# A nanobody against the helical face of SdhE

A surface that mixes hydrocarbon with charge poses an awkward problem: a binder must cover the nonpolar patches without stranding the neighbouring charged groups away from water. This site on the FAD assembly factor SdhE from Legionellales is such a surface, largely helical, with valines, isoleucine and methionine among several carboxylates. The binder was a 125-residue nanobody. Every structure and binding outcome here was computed, and nothing was measured.

Target sequence: MSESESFGLQQVRWMARRGMLELDLLFNRFVDAHFLSLSIEEQVCLVDLLQEQDTTLYDWFFSTQQPEREDFVSLVSKIKHVQSV

Starting nanobody: QVQLVESGGGSVQAGGSLRLSCAASGSTLSDYRIGWFRQAPGKEREGVAALITSVGLAYYADSVKGRFTVSLDNAKNTVYLQMNSLKPEDTALYYCAAARRGRTDILKPSGMDYWGQGTQVTVSA

Predicted structure:
């Protein structure tokens, strides 16, 4: 696999740690199970998504708010589908 | 706007090494996604390596994986491409390019917003 696989996964795991338990569990499970299988474009999108604030992410994953970026909409949907909650 | 200037190109024999530099002015490179691209005569420009500077995440084309390394020096506002184990097929004009946050197609030329002028790399057998 690419060099980004080994270096990038550690950085993304760090970014996936959240102050809210629901988000922390959601992102850590997703990253551990799926990050390396994502396309490069999806990985870059996830890096952007993980830079959002916890309250915004909570609304996207556990409330009715949707992101304006369409790639965020797709990625949020993918993460929710994989977690089946 | 950011201006990009490549340097470090030259001629080298197969198996050799070169380090390319991409110096930026007008903006901090840490605000951008940086890609290295190359174009051989008669071929389309192709992505070689990319770096998400804010988090240090790097991507490489399969043809250069394990041989090329991209890195950032924030103090010098410069991105480097270390090219090892060079092959004749690496001969090309190499470009540095930058994309604003939000671009996810960072190994595609269409995903880049700003371009340097290029630096020639020639690898002889």
């Amino acid at each position: 696999m690419s060099e980004s696989e080994s270096f990038g996964l550690q950085q993304v795991r760090w970014m996936a740690r959240r102050g809210m338990l629901e988000l922390d569990l959601l992102f850590n499970r997703f990253v551990d199970a799926h990050f390396l299988s994502l396309s490069i474009e999806e990985q870059v999108c996830l890096v952007d998504l993980l830079q959002e604030q916890d309250t915004t992410l909570y609304d996207w994953f556990f409330s009715t708010q949707q992101p304006e970026r369409e790639d965020f909409v797709s990625l949020v949907s993918k993460i929710k589908h994989v977690q089946s909650v | 706007q950011v201006q990009l200037v490549e340097s470090g190109g030259g001629s080298v024999q197969a198996g050799g090494s070169l380090r390319l530099s991409c110096a930026a002015s007008g903006s901090t490179l840490s605000d951008y996604r940086i890609g290295w691209f190359r174009q051989a005569p008669g071929k389309e420009r192709e992505g070689v390596a990319a770096l998400i500077t804010s988090v240090g995440l790097a991507y490489y084309a399969d043809s250069v994986k394990g041989r090329f390394t991209v890195s950032l020096d924030n103090a010098k506002n410069t991105v480097y491409l270390q090219m090892n184990s060079l092959k004749p097929e690496d001969t090309a004009l190499y470009y540095c390019a930058a994309a604003r946050r939000g671009r996810t197609d960072i190994l595609k030329p269409s995903g880049m917003d700003y371009w340097g002028q290029g630096t020639q790399v020639t690898v002889s057998a």

Numbering is sequential along each chain and follows no antibody scheme. Each variant was made from, and compared with, the best design so far, the incumbent.

Initially, the nanobody's R33 (CDR1) and R101 (CDR3) formed salt bridges with target D48, and its K108 formed one with target E41. In CDR2, I52, V55, L57 and Y59 covered a stretch of the target including G8, M15, I40, V44 and V47. CDR3's T104 and I106 also met target V44.

## Variant 1

L57→V and A58→K in CDR2, with G102→F in CDR3, gave a large predicted loss. L57 had rested against target G8, the backbone of A58 had hydrogen-bonded to target S4, and G102 had grazed target D48 and R69. The variant could not be placed reliably, so the cause remained unclear, and the starting design stayed.

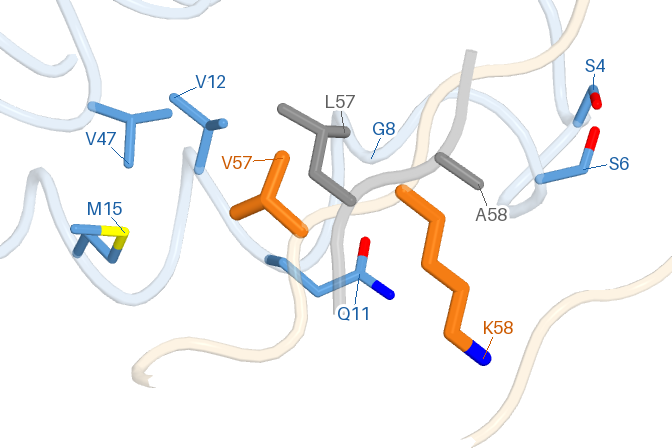
L57→V and A58→K near target S4, G8 and Q11, with old side chains gray, new ones orange and target residues blue. Throughout, dashed lines are the polar contacts of just the one model drawn; the discussion ignores those that don't recur across predictions.

## Variant 2

With A99→G and T104→N, both in CDR3, the nanobody was predicted to bind more tightly. Position 99 had no steady contact before or after. N104 kept threonine's contacts with target E41, V44 and C45 and added a hydrogen bond to target D71, while the nanobody's I52 picked up target V47. An amide can donate to a carboxylate without bringing charge, a plausible reason for the gain, though glycine may have contributed. Both changes entered the incumbent.

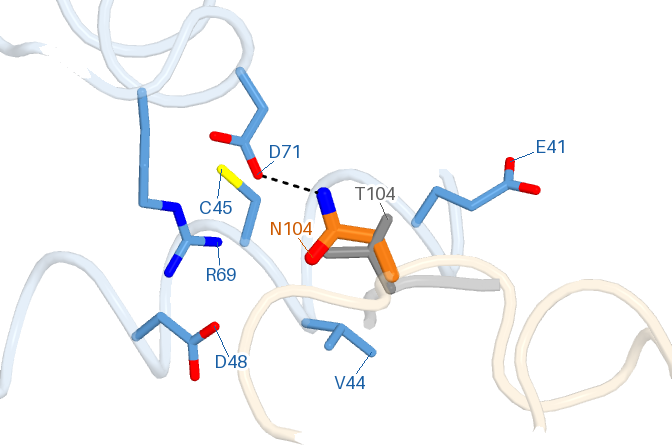
T104→N beside target E41, V44, C45 and D71.

## Variant 3

Computed binding went down sharply with N104→D and K108→G in CDR3. No dependable complex emerged. Aspartate could not replace the amide's donation to target D71, and glycine could not bridge to target E41, so a more negative loop facing an acidic surface was a reasonable suspect.

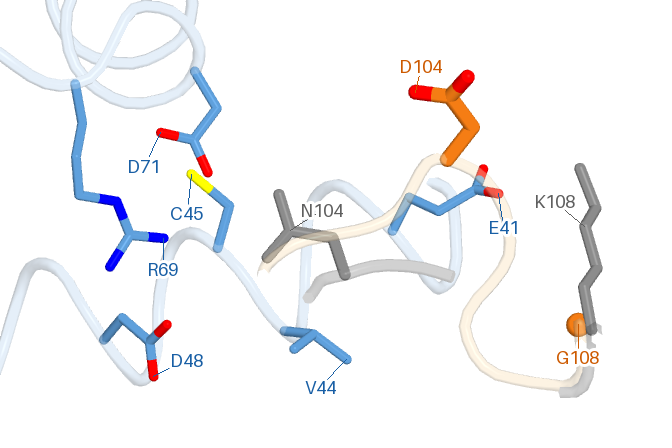
N104→D and K108→G overlaid on the earlier design's pose, near target E41 and D71.

## Variant 4

The CDR2 changes S54→D, V55→I and Y59→L were expected to reduce affinity. Position 54 still only brushed target Q51, and I55 added target Q11 to valine's contacts with M15 and V47. L59, however, kept only target I40, giving up tyrosine's contacts with Q43 and V44 and its hydrogen bond to Q43. That was the most visible cost.

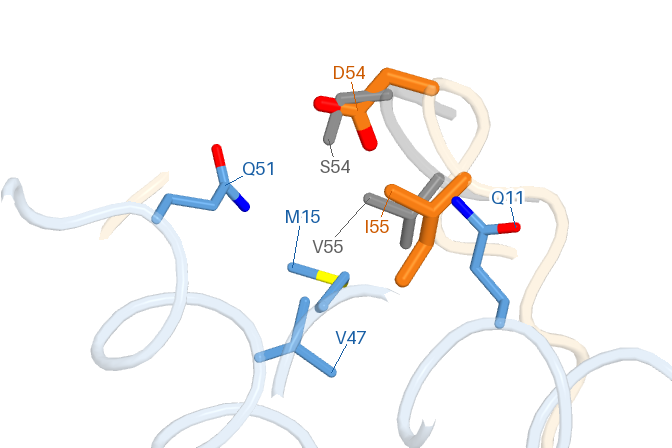
V55→I and S54→D beside target Q11, M15, V47 and Q51.

## Variant 5

I52→V in CDR2 and K108→R in CDR3 produced a predicted gain. The smaller V52 drew back from target V44 and V47, R108 made no steady contact where lysine had bridged to target E41, and the nanobody's V55 traded target M15 for Q11. These contacts did not explain the improvement, but they showed that the E41 salt bridge was dispensable here. The variant became the incumbent.

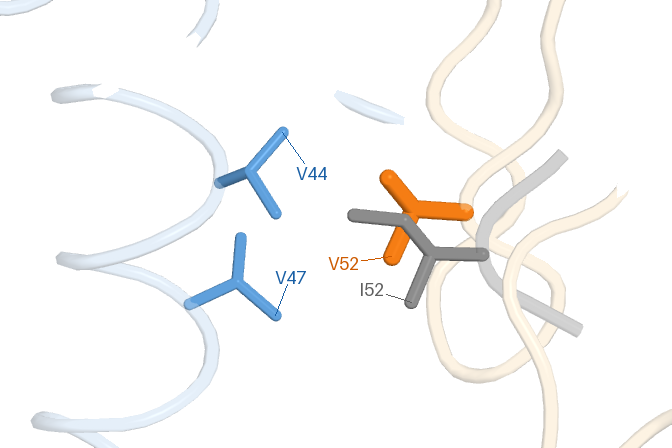
I52→V beside target V44 and V47.

## Variant 6

After S54→H, L57→V and Y59→F in CDR2, binding was predicted to be much weaker. H54 remained peripheral, and V57 met target Q11 and V47 instead of G8 and F35. F59 still lay against target I40, Q43 and V44 but lacked the hydroxyl to bond to Q43. The nanobody shifted, losing V55's contacts with target Q11 and V47 and R101's hydrogen bond to the target D48 backbone.

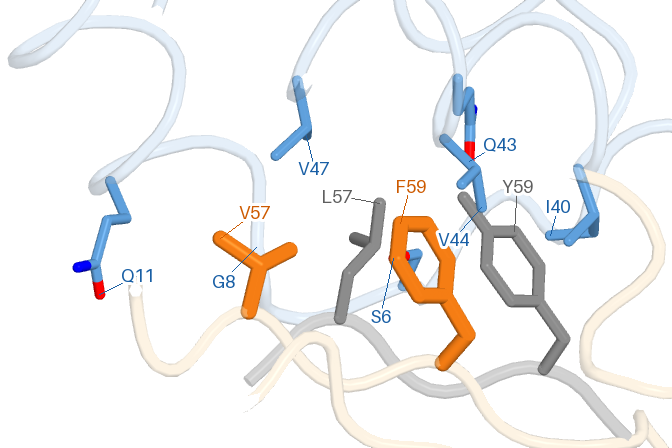
Y59→F and L57→V near target G8, Q11, I40 and Q43.

## Variant 7

A large predicted loss followed S54→E and G56→W in CDR2 and G102→M in CDR3. All three positions had been marginal and now engaged the target: E54 against V47, W56 against F7, and M102 through a backbone hydrogen bond to R69. But E54 brought negative charge close to target D48, and the nanobody's R101 lost its hold on that residue. The new contacts apparently could not compensate.

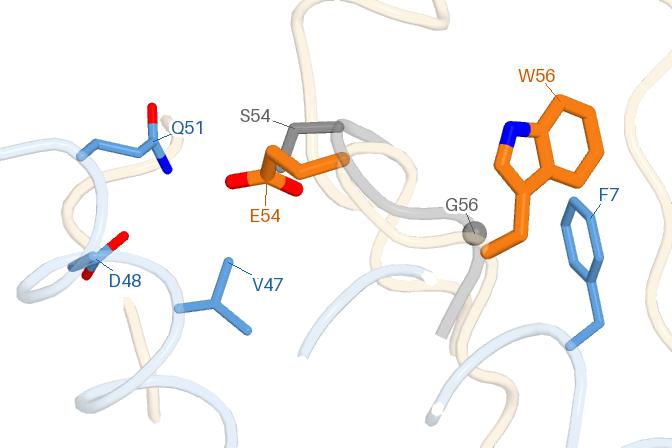
S54→E and G56→W near target F7, V47 and D48.

## Variant 8

L57→V in CDR2, with R101→K and I106→V in CDR3, was expected to reduce affinity greatly. R101 had bridged to target D48 and E52 and hydrogen-bonded to the D48 backbone, whereas K101 made no steady contact. Lysine keeps the charge but lacks the broad guanidinium that can serve several acceptors. V106 still met target V44, but V57 exchanged target G8 and F35 for Q11, so the cost may have been shared.

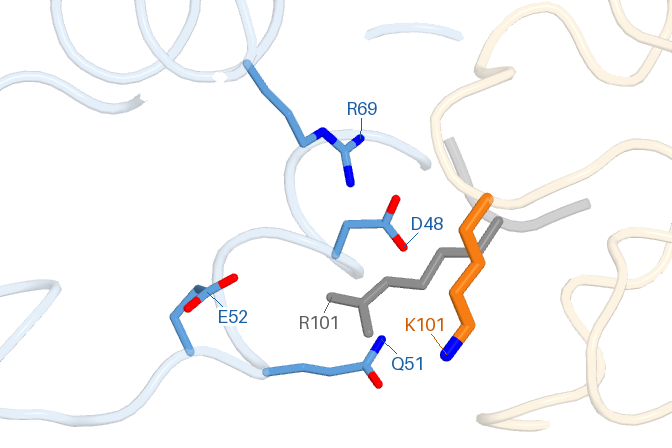
R101→K near target D48, E52 and R69.

## Variant 9

The variant carrying R33→L in CDR1 and S54→G in CDR2 was predicted to bind far more weakly. Its position on the target was uncertain. S54 had only skimmed target V47 and Q51, so losing R33's salt bridge to target D48 seemed the likelier cause.

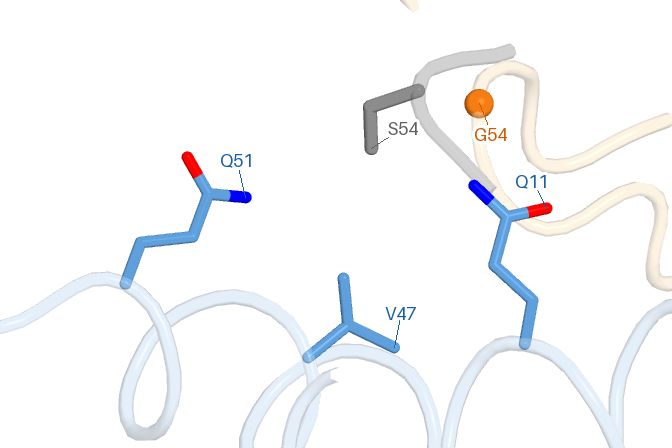
S54→G near target V47 and Q51.

## Variant 10

R101→P and R108→K, both in CDR3, brought a predicted loss. Proline hardly reached target D48 and surrendered arginine's salt bridges and hydrogen bond, while the restored lysine only grazed target E41. The nanobody's Y59 also lost target V44. This loss was smaller than variant 8's, hinting that the other changes there had mattered too.

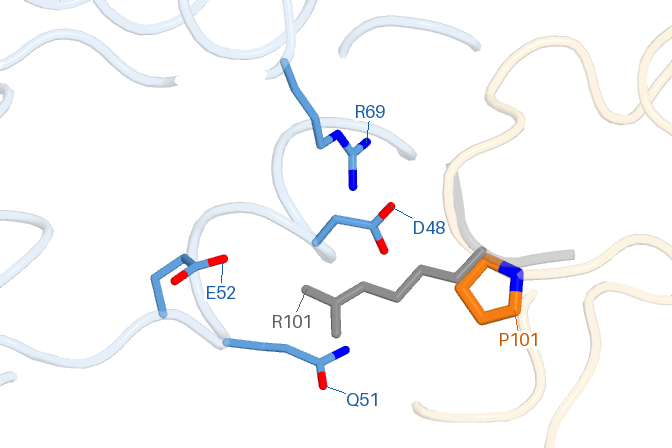
R101→P near target D48 and E52.

## Variant 11

Computed binding fell steeply with Y59→F in CDR2 and N104→Q and L107→R in CDR3. No reliable arrangement was found. Phenylalanine removed the hydroxyl that bonded to target Q43, glutamine lengthened the side chain serving target D71, and arginine put charge near target I40. Any of these could have contributed.

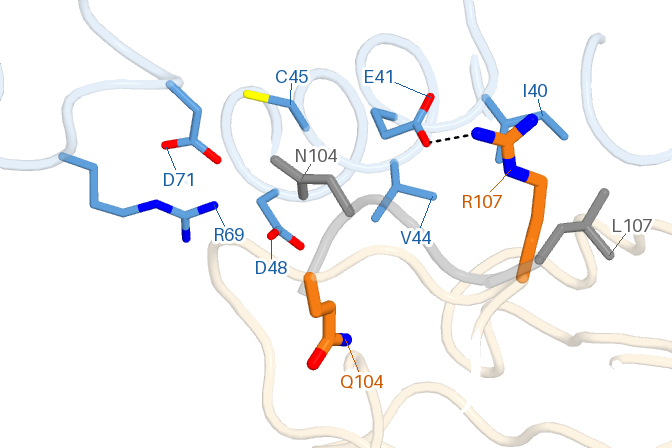
N104→Q and L107→R near target I40, E41 and D71.

## Variant 12

Combining R33→L in CDR1 with N104→F in CDR3 gave a large predicted loss. The complex could not be modelled with confidence. Both changes replaced a polar partner of a target carboxylate, D48 or D71, with hydrocarbon, which cannot repay the cost of stripping water from an acid.

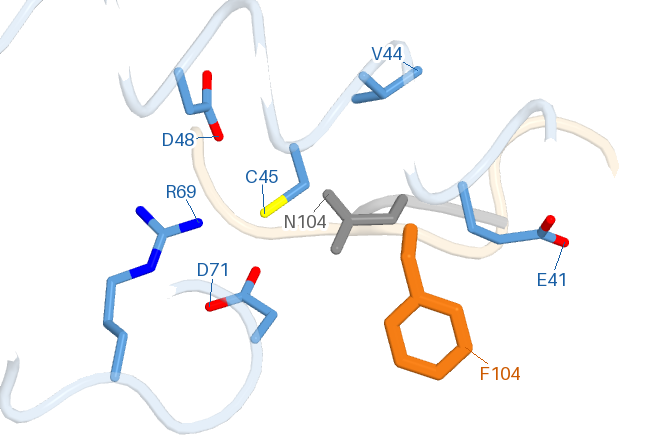
N104→F near target E41, C45, D48 and D71.

## Variant 13

G56→S and L57→V, neighbours in CDR2, were predicted to weaken binding greatly. There was no trustworthy structure to inspect. Valine is shorter than the leucine that reached target G8 and F35, and serine may have restricted a backbone shape that glycine allowed.

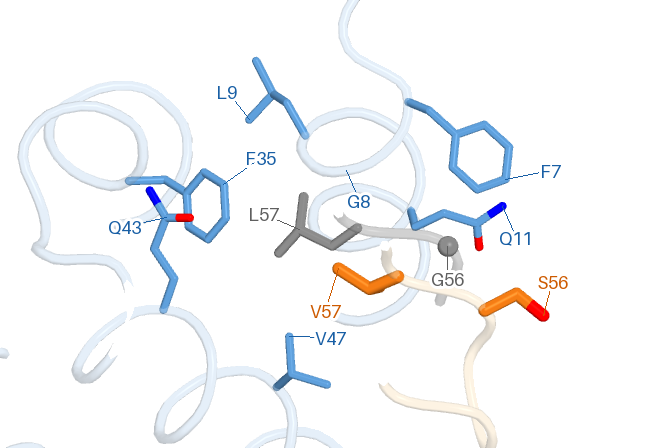
L57→V and G56→S near target F7, G8 and F35.

## Variant 14

With V52→Y in CDR2 and N104→G in CDR3, computed binding went down a long way. Placement was again unreliable. Tyrosine may have crowded target V44 and V47, which valine had only brushed, while glycine removed the side chain that met target E41, C45 and D71.

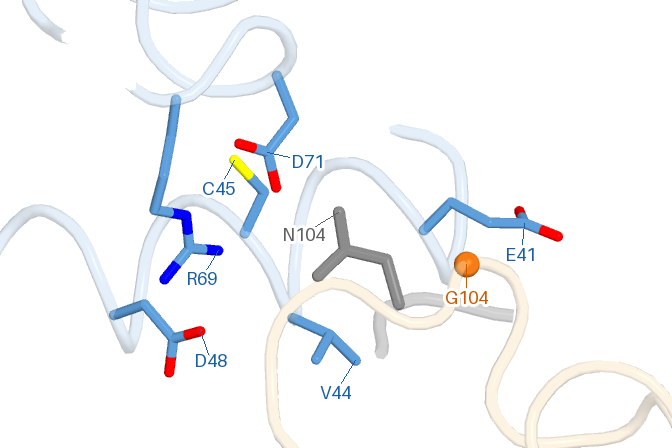
N104→G overlaid on the earlier design's pose, near target E41, C45 and D71.

## Variant 15

L57→I in CDR2 and I106→D in CDR3 were expected to reduce affinity severely. No binding mode could be trusted. Aspartate was a poor chemical match for target V44, which I106 had covered, and isoleucine altered the branching of the side chain facing target G8 and F35.

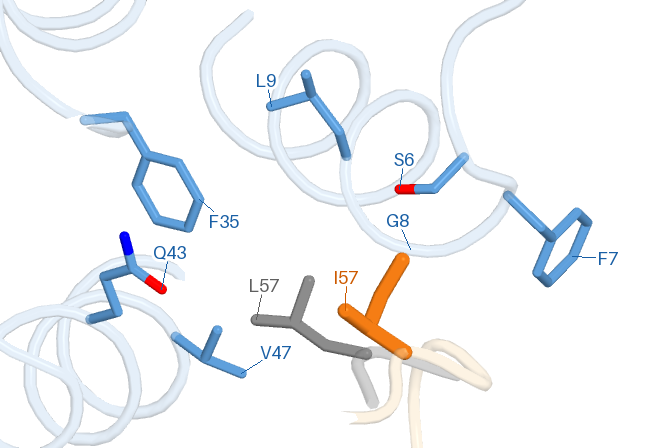
L57→I overlaid on the earlier design's pose, near target G8 and F35.

## Variant 16

The CDR3 pair N104→D and R108→H was predicted to bind more weakly. Position 108 remained out of steady contact. D104 kept target E41 and C45 and gained a salt bridge to target R69, but it lost the hydrogen bond to D71 and sat close to both that carboxylate and D48. Repulsion probably outweighed the new ion pair, consistent with variant 3.

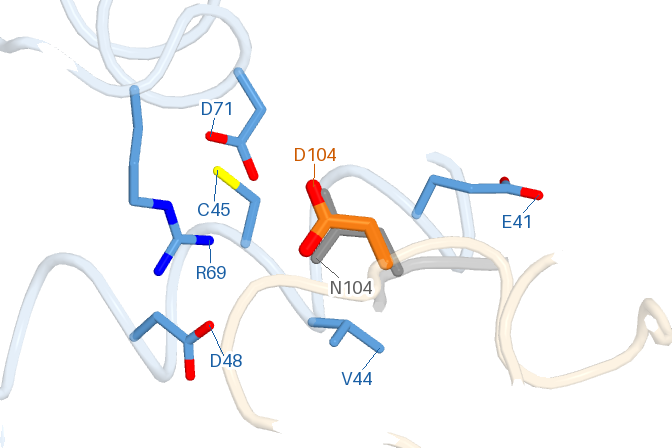
N104→D among target D48, R69 and D71.

## Variant 17

S54→N and A58→S in CDR2, with D105→E in CDR3, were expected to enhance affinity. N54 still only skimmed target V47 and Q51, and position 58 had no steady contact either way. The longer E105 lay against target E41, which aspartate had scarcely reached, while the nanobody's Y59 lost target V44. Added packing may have helped, but two neighbouring acids made that an uncertain explanation. All three changes were carried into the incumbent.

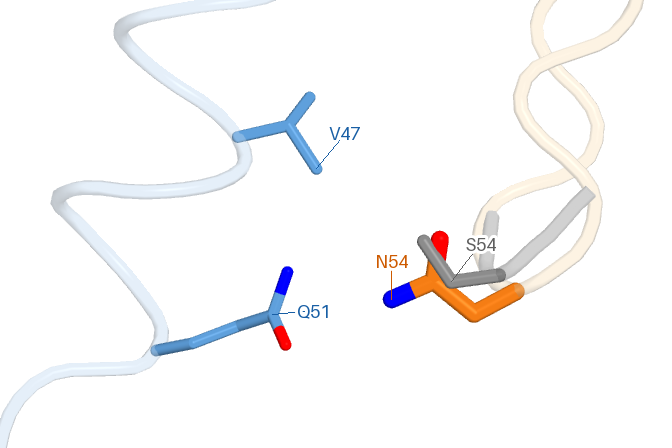
S54→N near target V47 and Q51.

## Variant 18

R33→Y in CDR1 and I106→Y in CDR3 led to a large predicted loss. The nanobody could not be positioned convincingly. Tyrosine could not replace the charge opposite target D48, and a ring at 106 may have been too bulky against target V44.

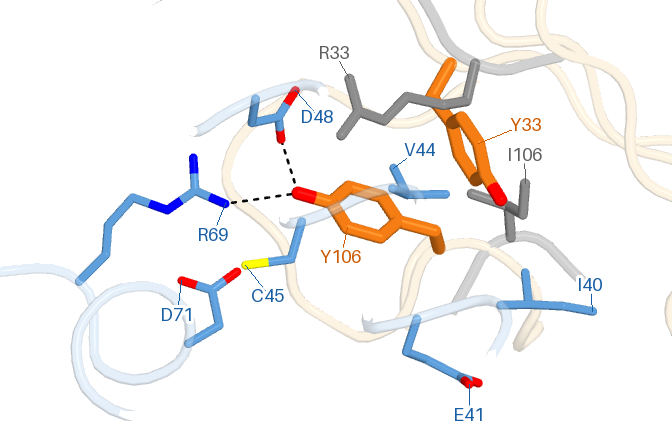
I106→Y and R33→Y near target V44 and D48.

## Variant 19

Computed binding dropped markedly with G56→S and L57→I in CDR2. S56 brushed target F7 and Q11 instead of G8. I57 kept target G8 but exchanged V12 and F35 for Q11 and V47. A new hydrogen bond from the nanobody's N54 to target Q51 and Y59's recovered contact with target V44 did not compensate. Leucine's branching may suit this spot better, although position 57 was never changed alone.

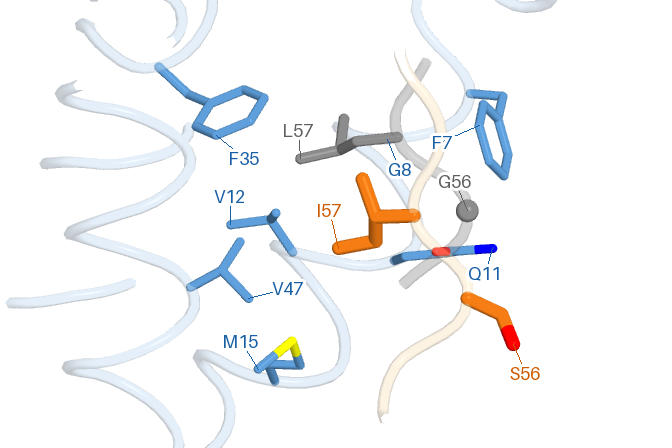
L57→I and G56→S near target G8, Q11, V12 and F35.

## The final design

Variant 17 was the best overall, with a confidently modelled interface and much tighter predicted binding than the start. It carried I52→V, S54→N, A58→S, A99→G, T104→N, D105→E and K108→R.

Final nanobody: QVQLVESGGGSVQAGGSLRLSCAASGSTLSDYRIGWFRQAPGKEREGVAALVTNVGLSYYADSVKGRFTVSLDNAKNTVYLQMNSLKPEDTALYYCAAGRRGRNEILRPSGMDYWGQGTQVTVSA

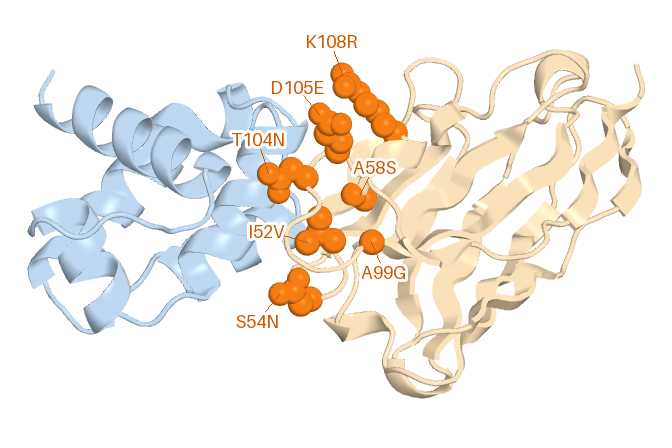
The final complex, with the target pale blue, the nanobody pale orange and side chains differing from the start as orange spheres.

## What this target wants

The predictions favored arginines at nanobody positions 33 and 101 converging on target D48, with R101 also reaching target E52. At 104 they favored a short, neutral amide donating to target D71. Nonpolar coverage came from the nanobody's V55 over target M15 and V47, L57 over G8, V12 and F35, and I106 over V44. Its Y59 offered a ring for target I40 and a hydroxyl for Q43.

The predictions disfavored variants that replaced either arginine, put acids at 54, 104 or 106, substituted β-branched residues at 57, or enlarged the glycines at 56 and 102. Because changes always came in groups, these preferences are inferences. Gains came from modest substitutions that left the D48 salt bridges and the leucine and tyrosine of CDR2 in place.